Designing a nanobody against a Morganellaceae ASCH domain-containing protein

The target is an ASCH domain-containing protein from Morganellaceae.

Target sequence: MSIYINALSILYPAVTNIIEKKKNVEIRSWYPQQIPLYNLLLVENNVYLKNDEDIDMDATAVAIVDVFSINCWTLQDFRNQSDEITLNREWKDNYYMWDIRNVRILNKSFKCYAKKGIYQLEIDKPEMLQYHV

Starting nanobody, numbered sequentially along the chain: DVQLVESGGGLVQPGGSLRLSCAASGDISSFNQMGWYRQAPGKQRELVATIRSYGSTKYADSVKGRFTISRDNAKNTVYLQMNSLRPEDTAVYYCNALKFVSFDDADDYWGQGTLVTVSS

The predicted pose of the binder on its target:
Amino acid sequence: MSIYINALSILYPAVTNIIEKKKNVEIRSWYPQQIPLYNLLLVENNVYLKNDEDIDMDATAVAIVDVFSINCWTLQDFRNQSDEITLNREWKDNYYMWDIRNVRILNKSFKCYAKKGIYQLEIDKPEMLQYHV
Amino acid sequence: DVQLVESGGGLVQPGGSLRLSCAASGDISSFNQMGWYRQAPGKQRELVATIRSYGSTKYADSVKGRFTISRDNAKNTVYLQMNSLRPEDTAVYYCNALKFVSFDDADDYWGQGTLVTVSS
């Protein structure tokens, strides 16, 4: 029986940096309406999605996280953050840091599609979401 | 202030080959994604191929196995090698580059285009 999970696609290498504990925030100009957001599947993709309708059919689900809180991304935050967090981006007002917690790396990553925003992904077999504790 | 200049277009017979070049005025390692798009008369511009700064590539299904995108950082140039050309490949080909500003913002740069005509 299939199940649905909320997913967020993030351009390489951000998810890699999160699972390697080099990045603990996701930075976006928007944020989920309800926080905390539990059990968010992180999908790593390799092509920048320009338009809201764009889909990358060759992305990889890697980990499940929780989004614990949202804070404004201040210039001081930016100046204190490593390159692994900022990923060669410039600081800009009206951006938000999503506090990423409880990173659970999947036992086996799997291919899936990536879309902009938070989207629901249908998972054919619940065991695909298993992870080591 | 970034300039992208395409070259290498022209008239070619079906089954032939062409190599498009896109020369950038700046260091192409500063662009996070570069690519080729094409637009045939009366049609929407479509993606042909992209290459990311980390080297990964993507191709439209219609060109897989026939076209190859590559980059030469020393020459600040991105190439599109087009083999086994078909009449339906006839289009103006545009070079595109994306430079990230922030996480949800990118500057989008386009060349003026180069015409490829595949005809007997």
């Amino acid at each position: 029986m299939s199940i649905y999970i909320n997913a967020l696609s993030i351009l390489y290498p951000a998810v890699t940096n999160i699972i390697e504990k080099k990045k603990n925030v996701e930075i976006r100009s928007w944020y989920p309406q309800q926080i905390p957001l539990y059990n968010l599947l992180l999908v790593e993709n390799n092509v920048y999605l320009k338009n809201d309708e764009d889909i990358d059919m060759d992305a990889t689900a890697v980990a499940i996280v929780d989004v614990f809180s949202i804070n404004c991304w201040t210039l001081q935050d930016f100046r204190n953050q490593s390159d692994e967090i900022t990923l060669n981006r410039e600081w800009k007002d009206n951006y938000y840091m999503w506090d990423i917690r409880n990173v659970r790396i999947l036992n086996k990553s799997f291919k899936c599609y990536a879309k902009k925003g938070i989207y629901q992904l249908e998972i054919d077999k619940p065991e695909m979401l298993q992870y080591h504790v | 202030d970034v300039q992208l200049v395409e070259s290498g277009g022209g008239l070619v017979q079906p089954g032939g080959s062409l190599r498009l070049s896109c020369a950038a005025s700046g260091d192409i390692s500063s662009f996070n994604q570069m690519g080729w798009y094409r637009q045939a008369p009366g049609k929407q511009r479509e993606l042909v191929a992209t290459i990311r700064s980390y080297g990964s590539t993507k191709y439209a299904d219609s060109v897989k196995g026939r076209f190859t995108i590559s980059r030469d950082n020393a020459k600040n140039t991105v190439y599109l090698q087009m083999n086994s050309l078909r009449p339906e490949d006839t289009a103006v080909y545009y070079c595109n580059a994306l430079k990230f500003v922030s996480f949800d913002d990118a500057d989008d740069y386009w060349g003026q285009g180069t015409l490829v005509t595949v005809s007997s």

All structures and binding changes here are computational predictions, not laboratory observations.

1. The first mutant makes F103->S in CDR3, where the phenylalanine nestles among target residues I27, W73, T86, L87 and R89. For binding, this is predicted to be highly detrimental, so the starting design remains the incumbent, the best so far. No reliable bound structure emerges, probably because a small, polar serine cannot fill this largely hydrophobic pocket.

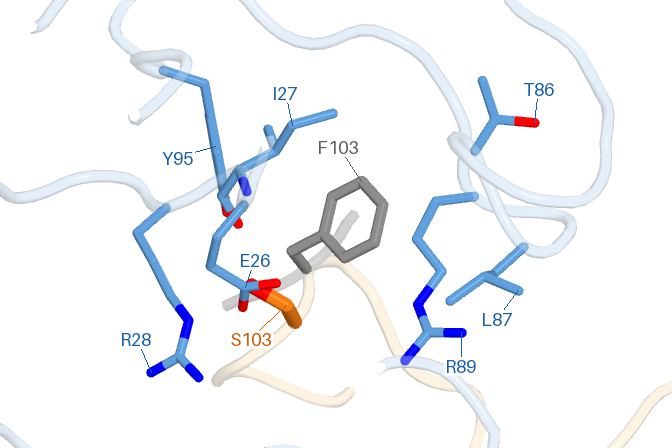
F103->S overlaid on the earlier pose, with the old side chain gray, the new one orange, and target residues including I27, T86 and R89 blue. Each close-up shows one of several predicted models, with close polar atoms joined by dashes; the text goes by what most predictions agree on, which may be fewer bonds.

2. Next, F103->M in the same pocket comes with D105->E, replacing an aspartate that salt-bridges target K92 and hydrogen-bonds to target Y95. Predicted binding surpasses the incumbent's, and both replacements are kept. M103 contacts target I27, W73, T86, R89 and Y95, and its backbone hydrogen-bonds to R89, while E105 only grazes the target. The nanobody also shifts, letting its N32 and Y37 hydrogen-bond to the target backbone at N88 and N46, respectively. Flexible methionine may permit a better fit, though neither replacement is tested alone.

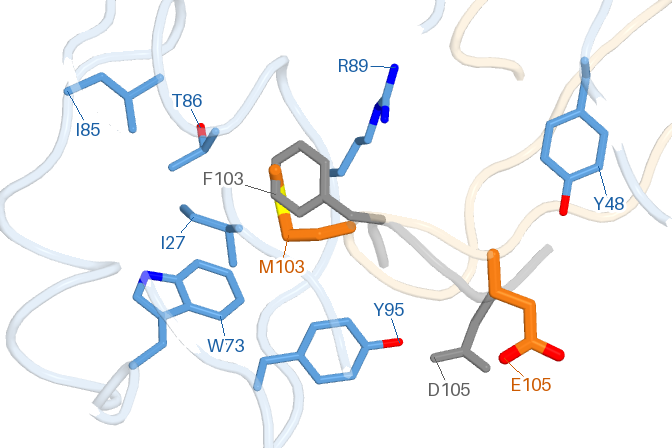
F103->M and D105->E, with target I27, Y48, W73, T86 and Y95.

3. F100->L alters a CDR3 ring lying against target L11, Y48 and R89. Placed in the incumbent, it seems very unfavorable to modelled binding and is dropped. The mutant cannot be docked with confidence, suggesting that this spot needs a broad aromatic face as well as hydrophobicity.

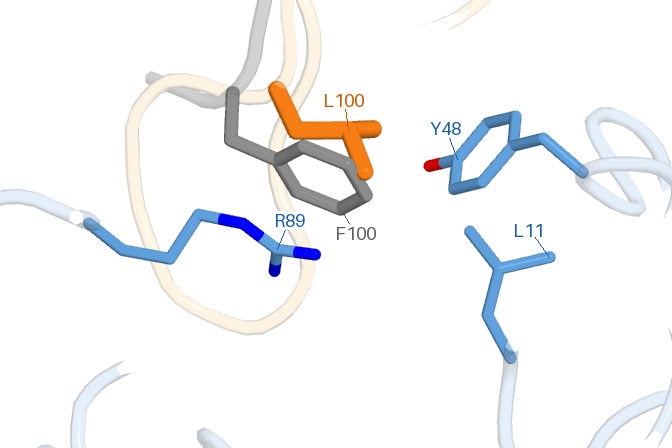
F100->L beside target L11, Y48 and R89.

4. In CDR1, N32->R replaces the hydrogen-bond partner of target N88, and Q33->E changes a residue skimming target Y12. The thing to know about this pair is that it greatly weakens the predicted interaction. R32 touches N88 without the bond, E33 stays marginal, and binder Y37 and D108 lose contact with target V47 and Y48, respectively. The new bulk or charges may unsettle the fit.

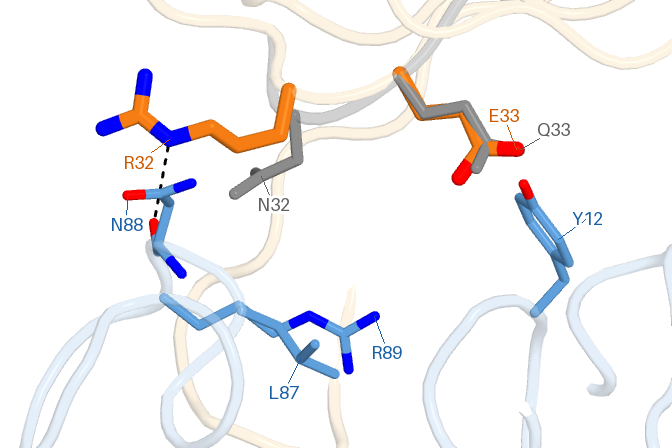
N32->R and Q33->E near target Y12, N88 and R89.

5. L98->A trims a CDR3 leucine resting on target Y48, while M103->Y replaces the methionine in the target's I27/W73 pocket. The combination is computed to be severely detrimental, and no dependable pose is found. Alanine may leave a gap, or tyrosine's hydroxyl may not suit a pocket that accepts phenylalanine and methionine.

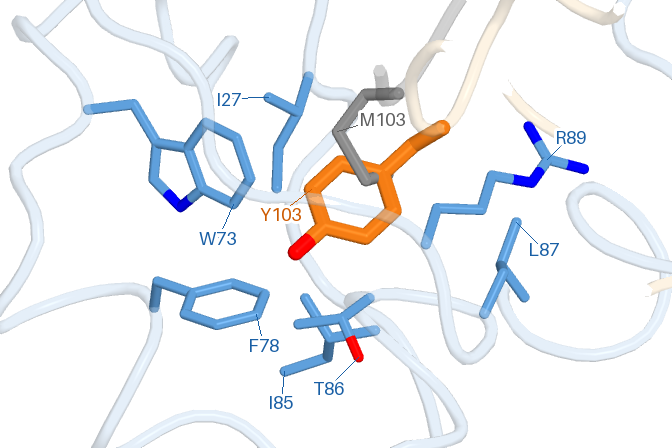
M103->Y overlaid on the earlier pose, among target I27, W73, F78 and T86.

6. L98->I revisits the contact with target Y48, alongside D104->Y, whose aspartate lies against target R28 and hydrogen-bonds to target S29 and Y95. Predicted binding trails the incumbent's by a wide margin. With no trustworthy complex, the cause is uncertain: losing a negative charge beside arginine could hurt, as could isoleucine's different branching.

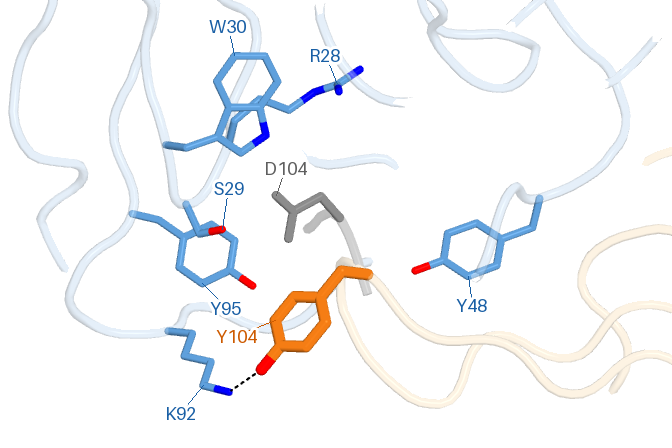
D104->Y with target R28, S29, W30 and Y95.

7. V101->Y enlarges a CDR3 residue that only brushes target E90. In the incumbent, it appears favorable to predicted binding and is carried forward. Tyrosine hardly touches E90 either, so its own contacts do not explain the gain. The effect may be indirect: binder E105 gains a hydrogen bond to target Y95 and binder W110 meets target V47, although some contacts with target R89 and S29 lapse.

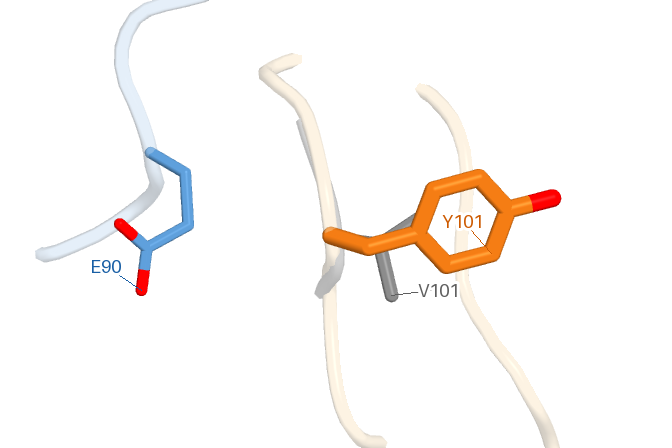
V101->Y next to target E90.

8. D104->R and E105->F remove neighboring acids that both hydrogen-bond to target Y95, the first adjoining target R28 and the second salt-bridging target K92. What matters about this pair is that it sharply weakens the modelled interaction. No convincing pose results, plausibly because this positively charged patch loses its partners and faces another positive charge.

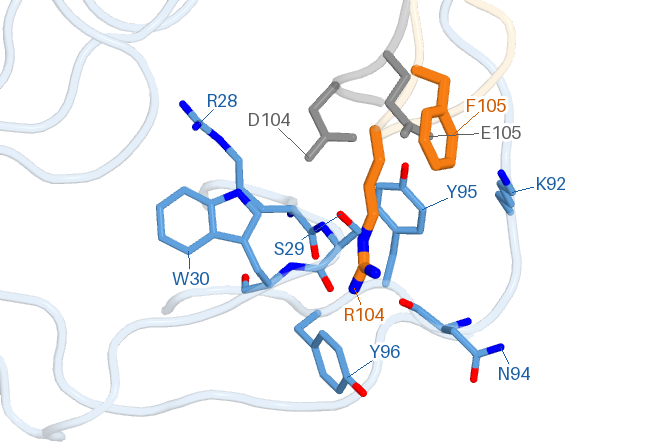
D104->R and E105->F overlaid on the earlier pose, near target R28, K92 and Y95.

9. Y101->V restores valine at the glancing contact with target E90, and A106->Q replaces an alanine that sits against target Y48 and hydrogen-bonds to it through the backbone. For binding, the pair is predicted to be strongly detrimental, leaving no reliable complex. The second mutant differs only by having A106 and does find a pose, so glutamine is the likely culprit, perhaps by crowding Y48.

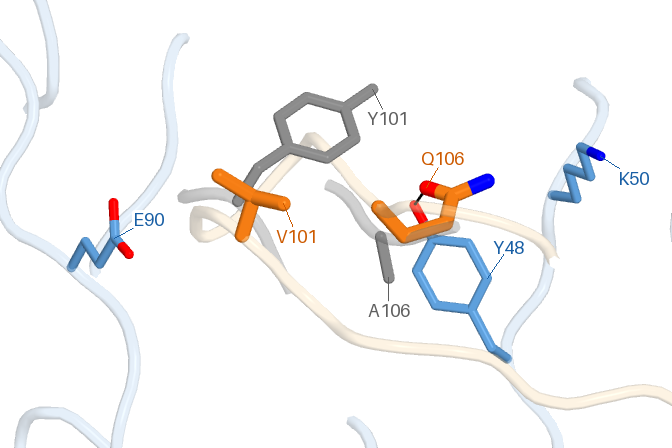
A106->Q and Y101->V with target Y48, K50 and E90.

10. In CDR2, R52->F replaces an arginine touching target P13. With it, K58->H replaces a lysine that leans on target Y12, salt-bridges target E44 and hydrogen-bonds to target N46. Computed binding exceeds the incumbent's, and this mutant takes over. F52 covers both Y12 and P13, while H58 retains only the Y12 contact. Rings fit well against tyrosine and proline, which may outweigh the lost polar bonds, but the credit belongs to the pair.

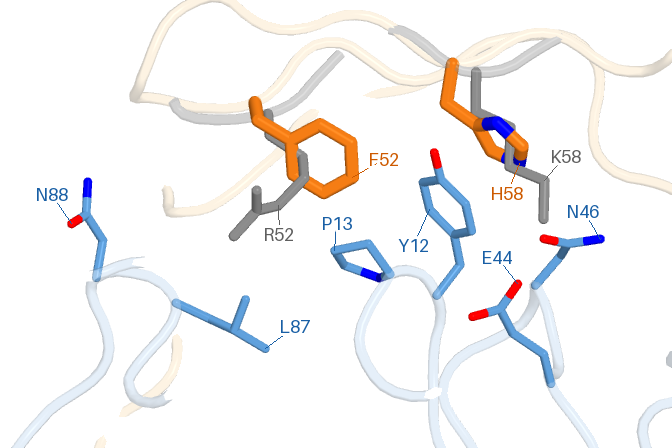
K58->H and R52->F around target Y12, P13, E44 and N46.

11. D104->G removes the side chain that contacts target R28 and hydrogen-bonds to target Y95. In the model, this seems highly unfavorable to binding. Glycine makes a backbone hydrogen bond to target Y48 instead, and binder E105 also loses its bond to Y95. The aspartate probably helps hold this stretch of CDR3 against the basic patch.

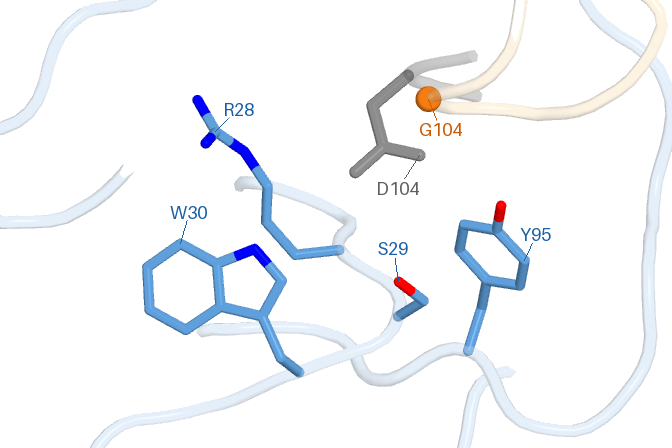
D104->G with target R28, S29, W30 and Y95.

12. Q33->N shortens a residue now just within reach of target L11 and R89, and L98->F enlarges the leucine on target Y48. The key point is that the predicted interaction becomes much weaker. N33 grazes target N46 and F98 still meets Y48. Despite some new contacts elsewhere, binder N32 and Y37 lose their hydrogen bonds to the target backbone, which may account for the decline.

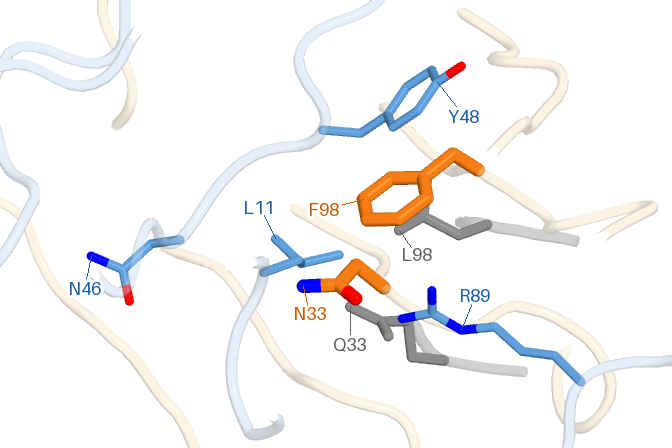
L98->F and Q33->N near target L11, N46, Y48 and R89.

13. N32->R again replaces the partner of target N88, now with F52->Y at the ring covering target Y12 and P13. Together they are expected to be very detrimental to binding. Yet R32 keeps the N88 bond and adds a salt bridge to target E90, while Y52 adds a hydrogen bond to the Y12 backbone. Binder F100 does lose target Y48, which may matter more than these gains.

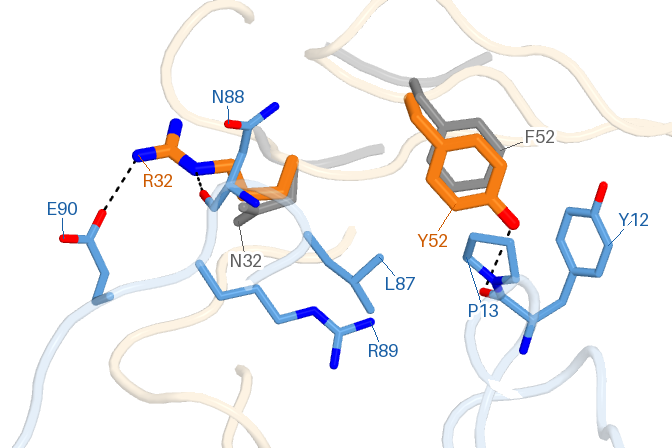
N32->R and F52->Y with target Y12, P13, N88 and E90.

14. N32->Q lengthens that same partner of target N88, while S102->Y replaces a serine that touches target K92 and hydrogen-bonds to target Y95. Modelled binding falls far behind the incumbent's. Q32 rests on target R89 and Y102 stays against K92 and Y95, but neither keeps its hydrogen bond. Binder E105 also loses its bond to Y95, and binder D108 its salt bridge to target K50. Larger side chains may spoil the spacing of this polar network.

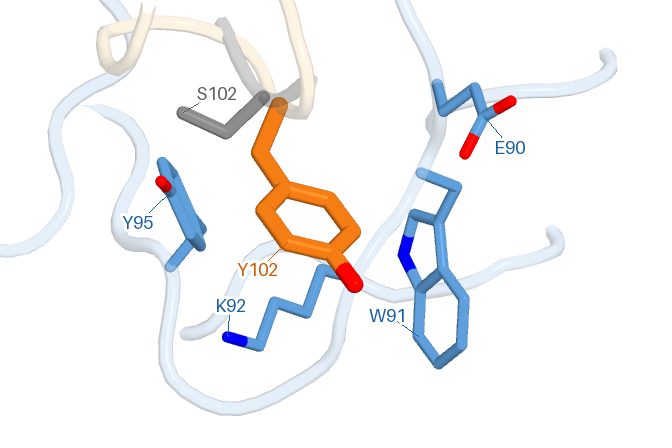
S102->Y beside target E90, W91, K92 and Y95.

15. D104->Y now comes alone, replacing the aspartate against target R28 and Y95. Placed in the incumbent, it appears unfavorable to predicted binding, though less drastically than glycine. Tyrosine keeps R28, reaches target I10 and L87, and hydrogen-bonds to target E26. That added surface apparently cannot repay the lost charge and Y95 bond.

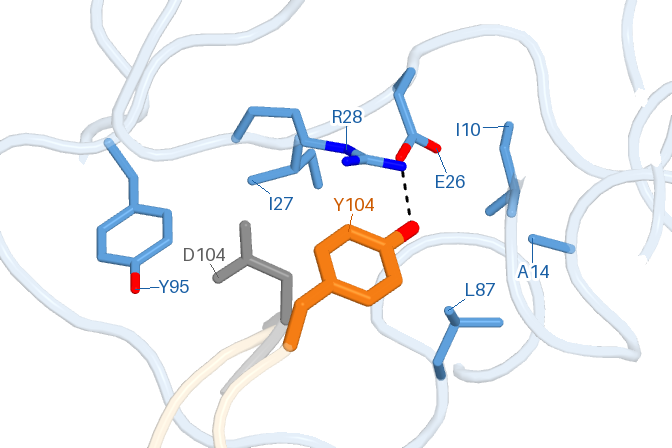
D104->Y among target I10, E26, R28, L87 and Y95.

The best design overall is the tenth mutant, carrying R52->F, K58->H, V101->Y, F103->M and D105->E. It is predicted to bind far better than the start, with a confidently modelled interface.

Final sequence: DVQLVESGGGLVQPGGSLRLSCAASGDISSFNQMGWYRQAPGKQRELVATIFSYGSTHYADSVKGRFTISRDNAKNTVYLQMNSLRPEDTAVYYCNALKFYSMDEADDYWGQGTLVTVSS

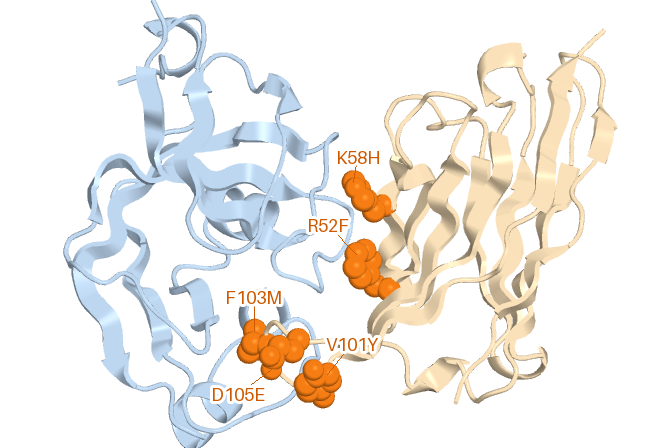
The final complex, with the target pale blue, the binder pale orange and side chains that differ from the start as orange spheres.

The predictions favor a binder whose CDR3 combines hydrophobic fit with acidic side chains. Binder M103 fills the target's I27/W73 pocket, while binder L98, aromatic F100 and small A106 gather around target Y48. Binder S102, D104 and E105 hydrogen-bond to target Y95, and the acids at 104, 105 and 108 face target R28, K92 and K50. Tyrosine is preferred to valine at 101 despite little direct contact.

Outside CDR3, the predictions favor the binder's F52 and H58 together at the target's Y12/P13 patch, and its N32 and Y37 bonded to the target backbone. They argue against a small polar residue at 103, losing the ring at 100, removing the acid at 104 or adding bulk at 106. Replacements at 32, 33, 98 and 102 also fare poorly, though these are only tested in pairs.